# Substitutions in a nanobody against a Mogibacterium glutamine amidotransferase domain protein

The nanobody covers a largely acidic helix on the CobB/CobQ-like glutamine amidotransferase domain-containing protein from Mogibacterium, together with neighbouring loops and the end of another helix.

Target sequence: MNKLNITWCWPDILNLHGDRGNVMALVRIAEKMGLEAEVHKVVNFGDEIDLDNTDILLLNPGEFKSCEYIVNAFSRIKEDLDDYIYRGGVILAVGTTGASFGKTIRKLDGTAVTGLGYLDMECRERDSIVGDDLICKMRETGFDLNGSQIQVMDTFLNGDIALGDVEYGYGNCSYEDRREGARTENLIFTNMLGPVLVKNPWLAQELILWAMSSKGVMNLLKPDEGEFELERKSLECVRRYNQTKQNK

Starting nanobody: QVQLVESGGGSVQAGGSLRLSCAASGVTDSIKIMGWFRQAPGKQREFVAAIRLKTGKIYYADSVKGRFTITRDNAKNTMYLQMDSLKPEDTAVYYCNALSRRDGYLRKSYWGQGTQVTVSS

Numbering is sequential along each chain and follows no antibody scheme. The target helix presents E79, D80, D82 and D83, followed by Y86 and R87. The nanobody meets it with all three complementarity-determining regions (CDRs) and part of its framework.

All structures and effects on binding are computed, not measured. Each variant is built on and compared with the template, the best design so far.

## M34T+L99M+Y105G

In the starting nanobody, M34 in CDR1 grazes target Y86, and L99 in CDR3 rests against the same ring. Y105, also in CDR3, lies against target K103 and D120 and hydrogen-bonds to both. Together, the substitutions are predicted to strengthen binding, and the variant becomes the template.

T34 and M99 keep their predecessors' contacts, while G105 only brushes target G117 and Y118. The contacts do not explain the gain, and this variant alone cannot assign it to one substitution.

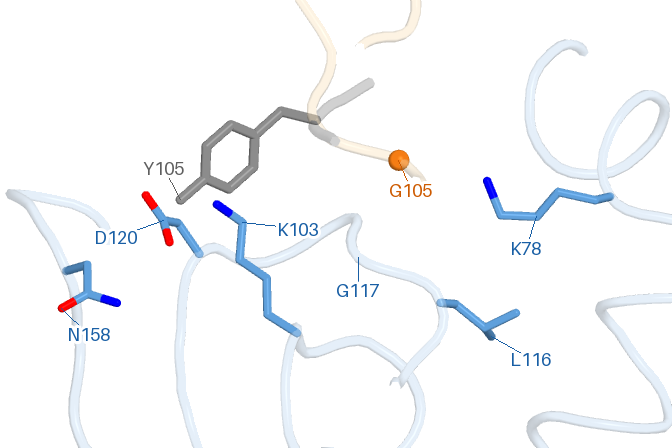
Y105G, with the old side chain in gray, the new residue in orange and target residues, including K103, G117 and D120, in blue. These views use one predicted model apiece and draw its polar contacts as dashes; the discussion ignores those that don't recur across predictions.

## G35T+A98D+R101S

G35 in CDR1 hydrogen-bonds through its backbone to target Y86, which A98 in CDR3 just reaches. Binder R101 forms a salt bridge with target D82 while lying near the like charge of target K78. This combination is predicted to weaken binding greatly and is set aside.

The variant cannot be placed reliably on the target. A side chain at position 35 may crowd Y86, although the two charge changes could also contribute.

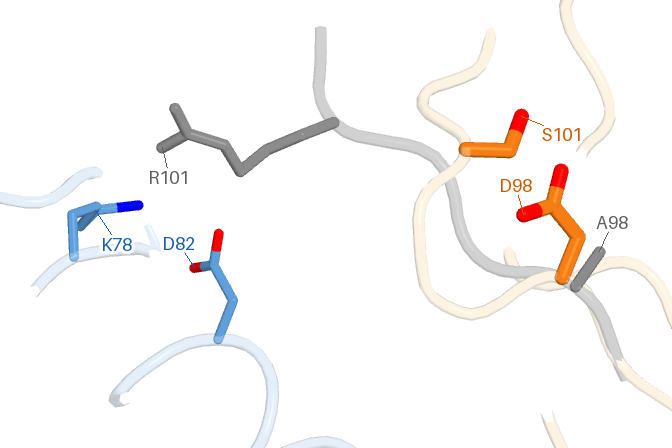
R101S and A98D, overlaid on the template's pose, with target K78 and D82.

## T34S+G35L+A98S

Binder T34 and A98 have only marginal contact with target Y86, whereas G35 makes its backbone hydrogen bond to that residue. Binding is predicted to weaken sharply, so the template stands.

No dependable binding geometry emerges. Because these substitutions leave charge unchanged, leucine filling space needed by the target tyrosine is a plausible cause, though it is not tested alone.

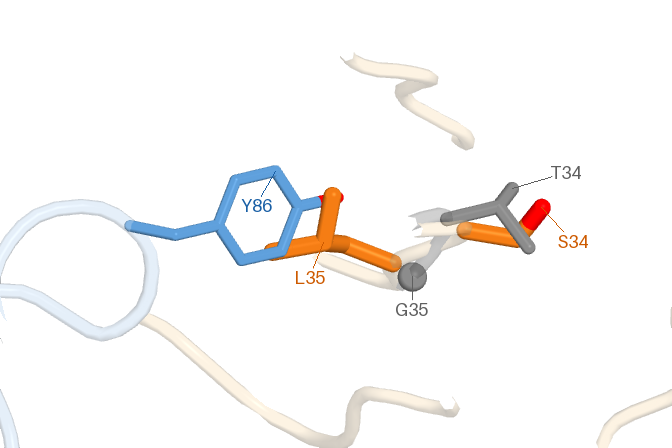
G35L and T34S, overlaid on the template's pose, with target Y86.

## R52T+N97D+M99Y

R52 in CDR2 forms salt bridges with target E79, D80 and D83. In CDR3, N97 hydrogen-bonds to target Y86, and both it and M99 sit against the ring. The variant is predicted to weaken binding substantially and is not kept.

T52 scarcely reaches target D83. D97 retains a hydrogen bond to target Y86 but loses the backbone one, and Y99 contacts target D82 and Y86. Binder K32 gains contacts along the helix, while R107 leaves target Y118. Removing a positive charge and adding a negative one probably suits this acidic surface poorly.

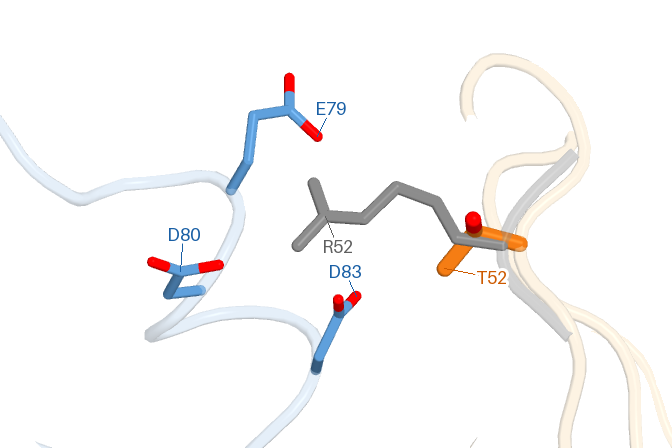
R52T beside target E79, D80 and D83.

## M99L

Binder M99, which leans on target Y86, reverts to the starting leucine. The reversion is predicted to weaken binding, and methionine stays.

L99 still contacts the ring, but the salt bridge to target D82 passes from binder R101 to K32. Flexible, unbranched methionine may fit better among these neighbours, which suggests that L99M contributes to the earlier gain.

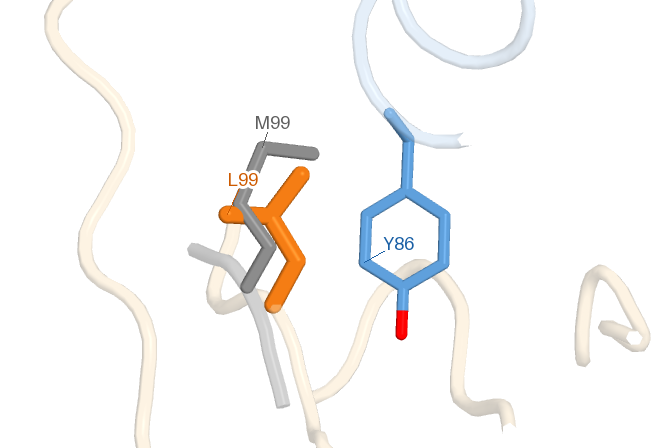
M99L beside target Y86.

## K57A+Y59H

In CDR2, K57 pairs with target D52, while Y59 hydrogen-bonds to target D83 and lies against D83 and R87. Replacing both is predicted to weaken binding severely, leaving the template in place.

The modelled placement is too uncertain to give new contacts. Alanine cannot form a salt bridge and histidine is shorter than tyrosine, so either substitution could loosen the hold of CDR2.

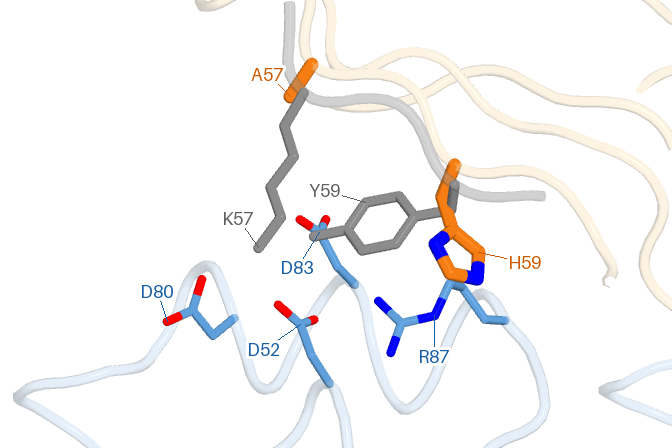
Y59H and K57A with target D52, D80, D83 and R87.

## I33L+Y59R+R101L

I33 in CDR1 nestles against target D83 and Y86. Binder Y59 spans target D83 and R87, and R101 pairs with target D82. The three substitutions are predicted to weaken binding markedly, and none is carried forward.

L33 preserves the packing, and L101 touches target D82 without a charge pair. R59 gains a salt bridge to target D52, but gives up the D83 hydrogen bond and brings positive charge next to target R87. Salt bridges from binder R52 to target E79 and from binder D62 to target K215 also disappear. Repulsion and lost polar contacts may together outweigh the new pairing.

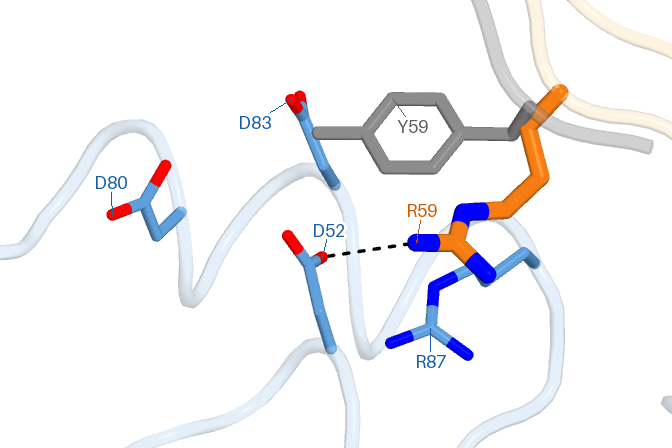
Y59R among target D52, D80, D83 and R87.

## G104D

G104 in CDR3 has no persistent contact with the target. Aspartate here is predicted to strengthen binding and joins the template.

D104 forms a salt bridge with target K103. As the substitution is made alone, this pairing is the likely reason: unlike the acidic helix, this target loop offers a positive partner for a carboxylate.

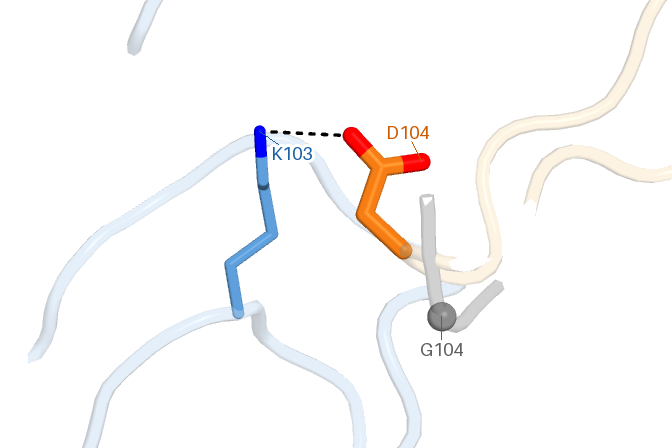
G104D beside target K103.

## I33R+K57H+Y59I

In the new template, I33 contacts target D83 and Y86, K57 pairs with target D52 and D80, and Y59 engages target D83 and R87. Predicted binding weakens by a wide margin, and the variant is dropped.

R33 forms salt bridges with target E79, D82 and D83, but binder R52 loses its own to E79. H57 only skims target D83, and I59 touches it without a hydrogen bond. Framework A61 and D62 also lose contacts with target K215. The added arginine may compete with R52 while failing to offset the losses in CDR2.

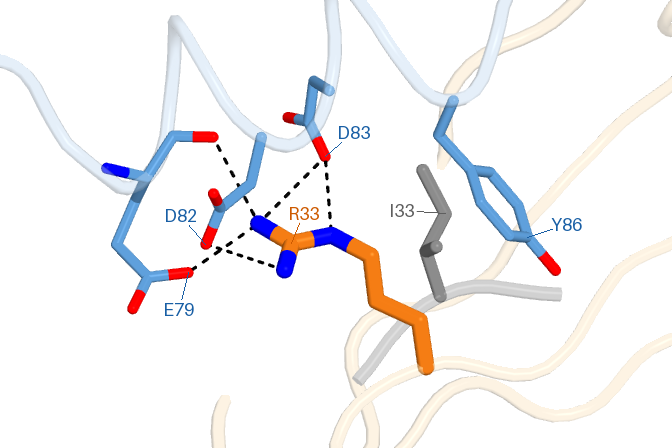
I33R with target E79, D82, D83 and Y86.

## R107I

R107 in CDR3 lies against target I85 and Y118. Isoleucine is predicted to leave binding essentially unchanged, so the template keeps arginine.

I107 retains the contact with target Y118 but not I85. This position appears to contribute through packing, with little need for charge.

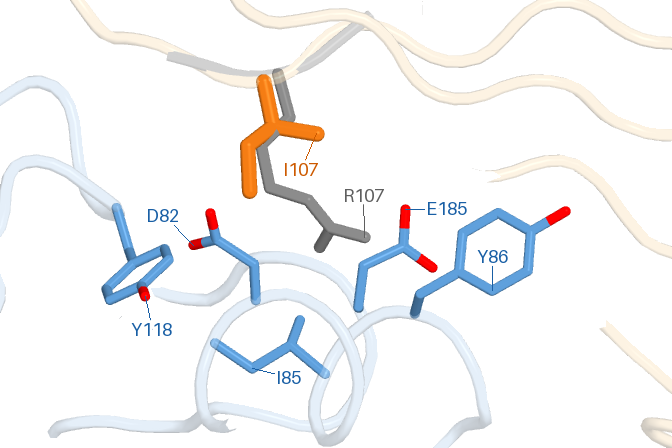
R107I with target D82, I85, Y86, Y118 and E185.

## R52Y+L106I+R107K

Binder R52 forms salt bridges with target E79 and D83, L106 rests on target D120, and R107 contacts target I85 and Y118. This set is predicted to weaken binding greatly and is discarded.

The complex has no trustworthy arrangement. Loss of the charge at position 52 is the likeliest cause, since the other substitutions are conservative and position 107 tolerates isoleucine, but the effects are not separated.

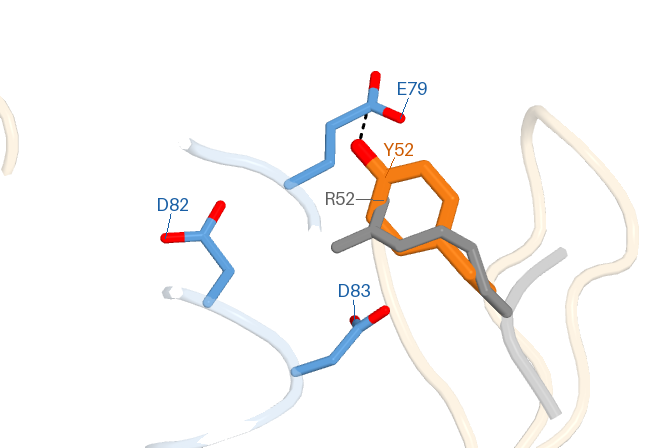
R52Y beside target E79, D82 and D83.

## I33V+G35W

Binder I33 touches target D83 and Y86, and the G35 backbone hydrogen-bonds to Y86. With both replaced, binding is predicted to weaken drastically, and the template is retained.

As with threonine and leucine at position 35, no reliable placement is found. Tryptophan probably blocks the approach of the target tyrosine, although a cost from the shorter V33 cannot be excluded.

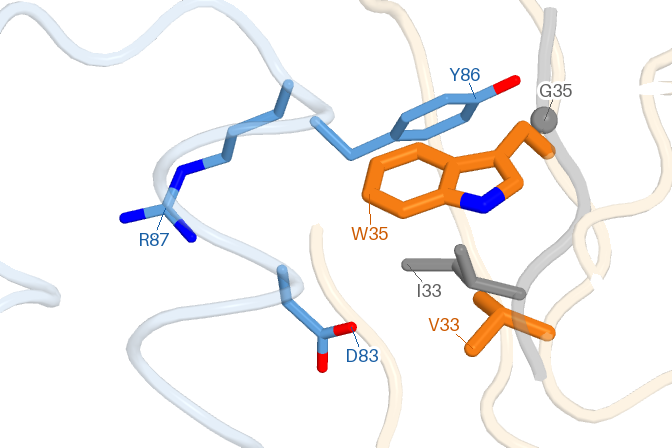
G35W and I33V with target D83, Y86 and R87.

## K54S+S109Y

K54 in CDR2 makes no lasting target contact, and S109 in CDR3 only grazes target E185. The pair is predicted to strengthen binding, and both enter the template.

S54 hydrogen-bonds to target E79, while Y109 settles against target Y86 and E185. Binder R52 and M99 now reach target D82, and F47 reaches Y86. Binder K57 loses its salt bridge to target D80, and some framework contacts with target K215 lapse. Fuller enclosure of Y86 and the new hydrogen bond could each account for the gain.

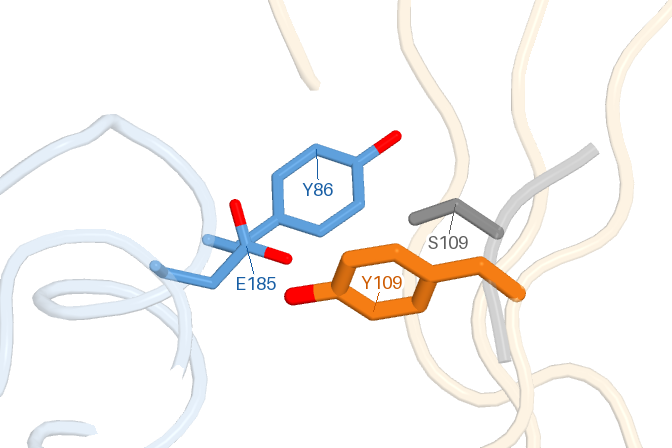
S109Y with target Y86 and E185.

## R101Y

Binder R101 pairs with target D82, close to the positive target K78. Tyrosine is predicted to make little difference to binding, and the template is unchanged.

Y101 lies against target D82 and hydrogen-bonds to it, while binder M99 loses its D82 contact. The new interactions and relief of repulsion may roughly balance the lost salt bridge.

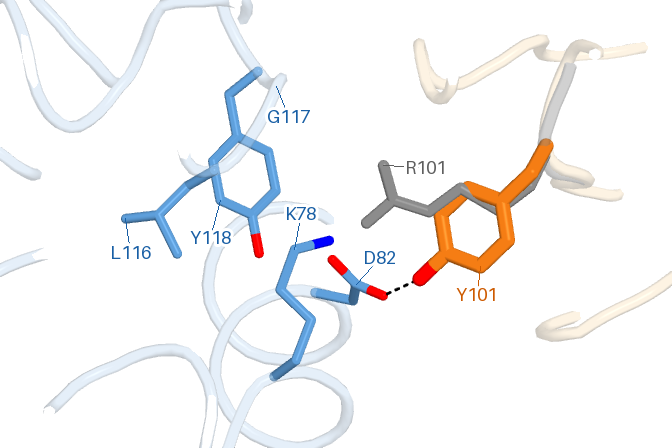
R101Y with target K78, D82, L116, G117 and Y118.

## M34T+K54S+L99M+G104D+Y105G+S109Y

The best design carries these six substitutions, which together are predicted to strengthen binding greatly over the starting nanobody. Its interface is modelled with confidence.

Final nanobody: QVQLVESGGGSVQAGGSLRLSCAASGVTDSIKITGWFRQAPGKQREFVAAIRLSTGKIYYADSVKGRFTITRDNAKNTMYLQMDSLKPEDTAVYYCNAMSRRDDGLRKYYWGQGTQVTVSS

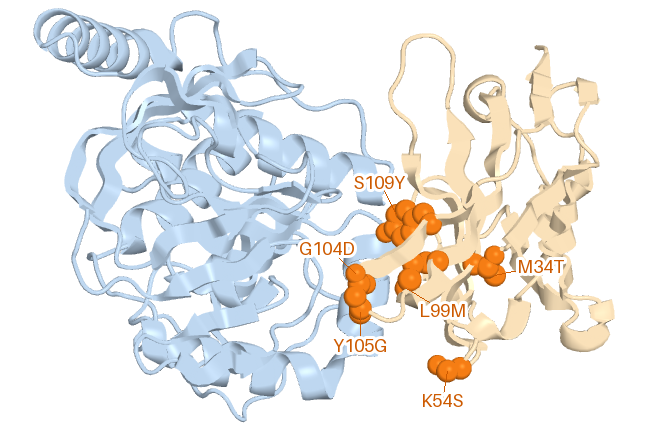
The final complex, with the target in pale blue, the nanobody in pale orange and side chains that differ from the start as orange spheres.

The predictions favor a binder that encloses target Y86. Binder I33, F37, F47, A50, M99 and Y109 supply nonpolar and aromatic surfaces, with methionine preferred to leucine at 99, while N97 and the G35 backbone supply hydrogen bonds.

Around this core, they favor locally matched polar groups: arginine at 52 for the helix carboxylates, serine at 54 for target E79, lysine at 57 for target D52, tyrosine at 59 for target D83 and R87, and aspartate at 104 for target K103. Binder position 101 tolerates tyrosine, and 107 tolerates isoleucine.

The changes to avoid, all inferred from combined substitutions, are adding a side chain at binder position 35, removing the positive charge at 52, and replacing Y59 along with K57 or other residues that face the helix.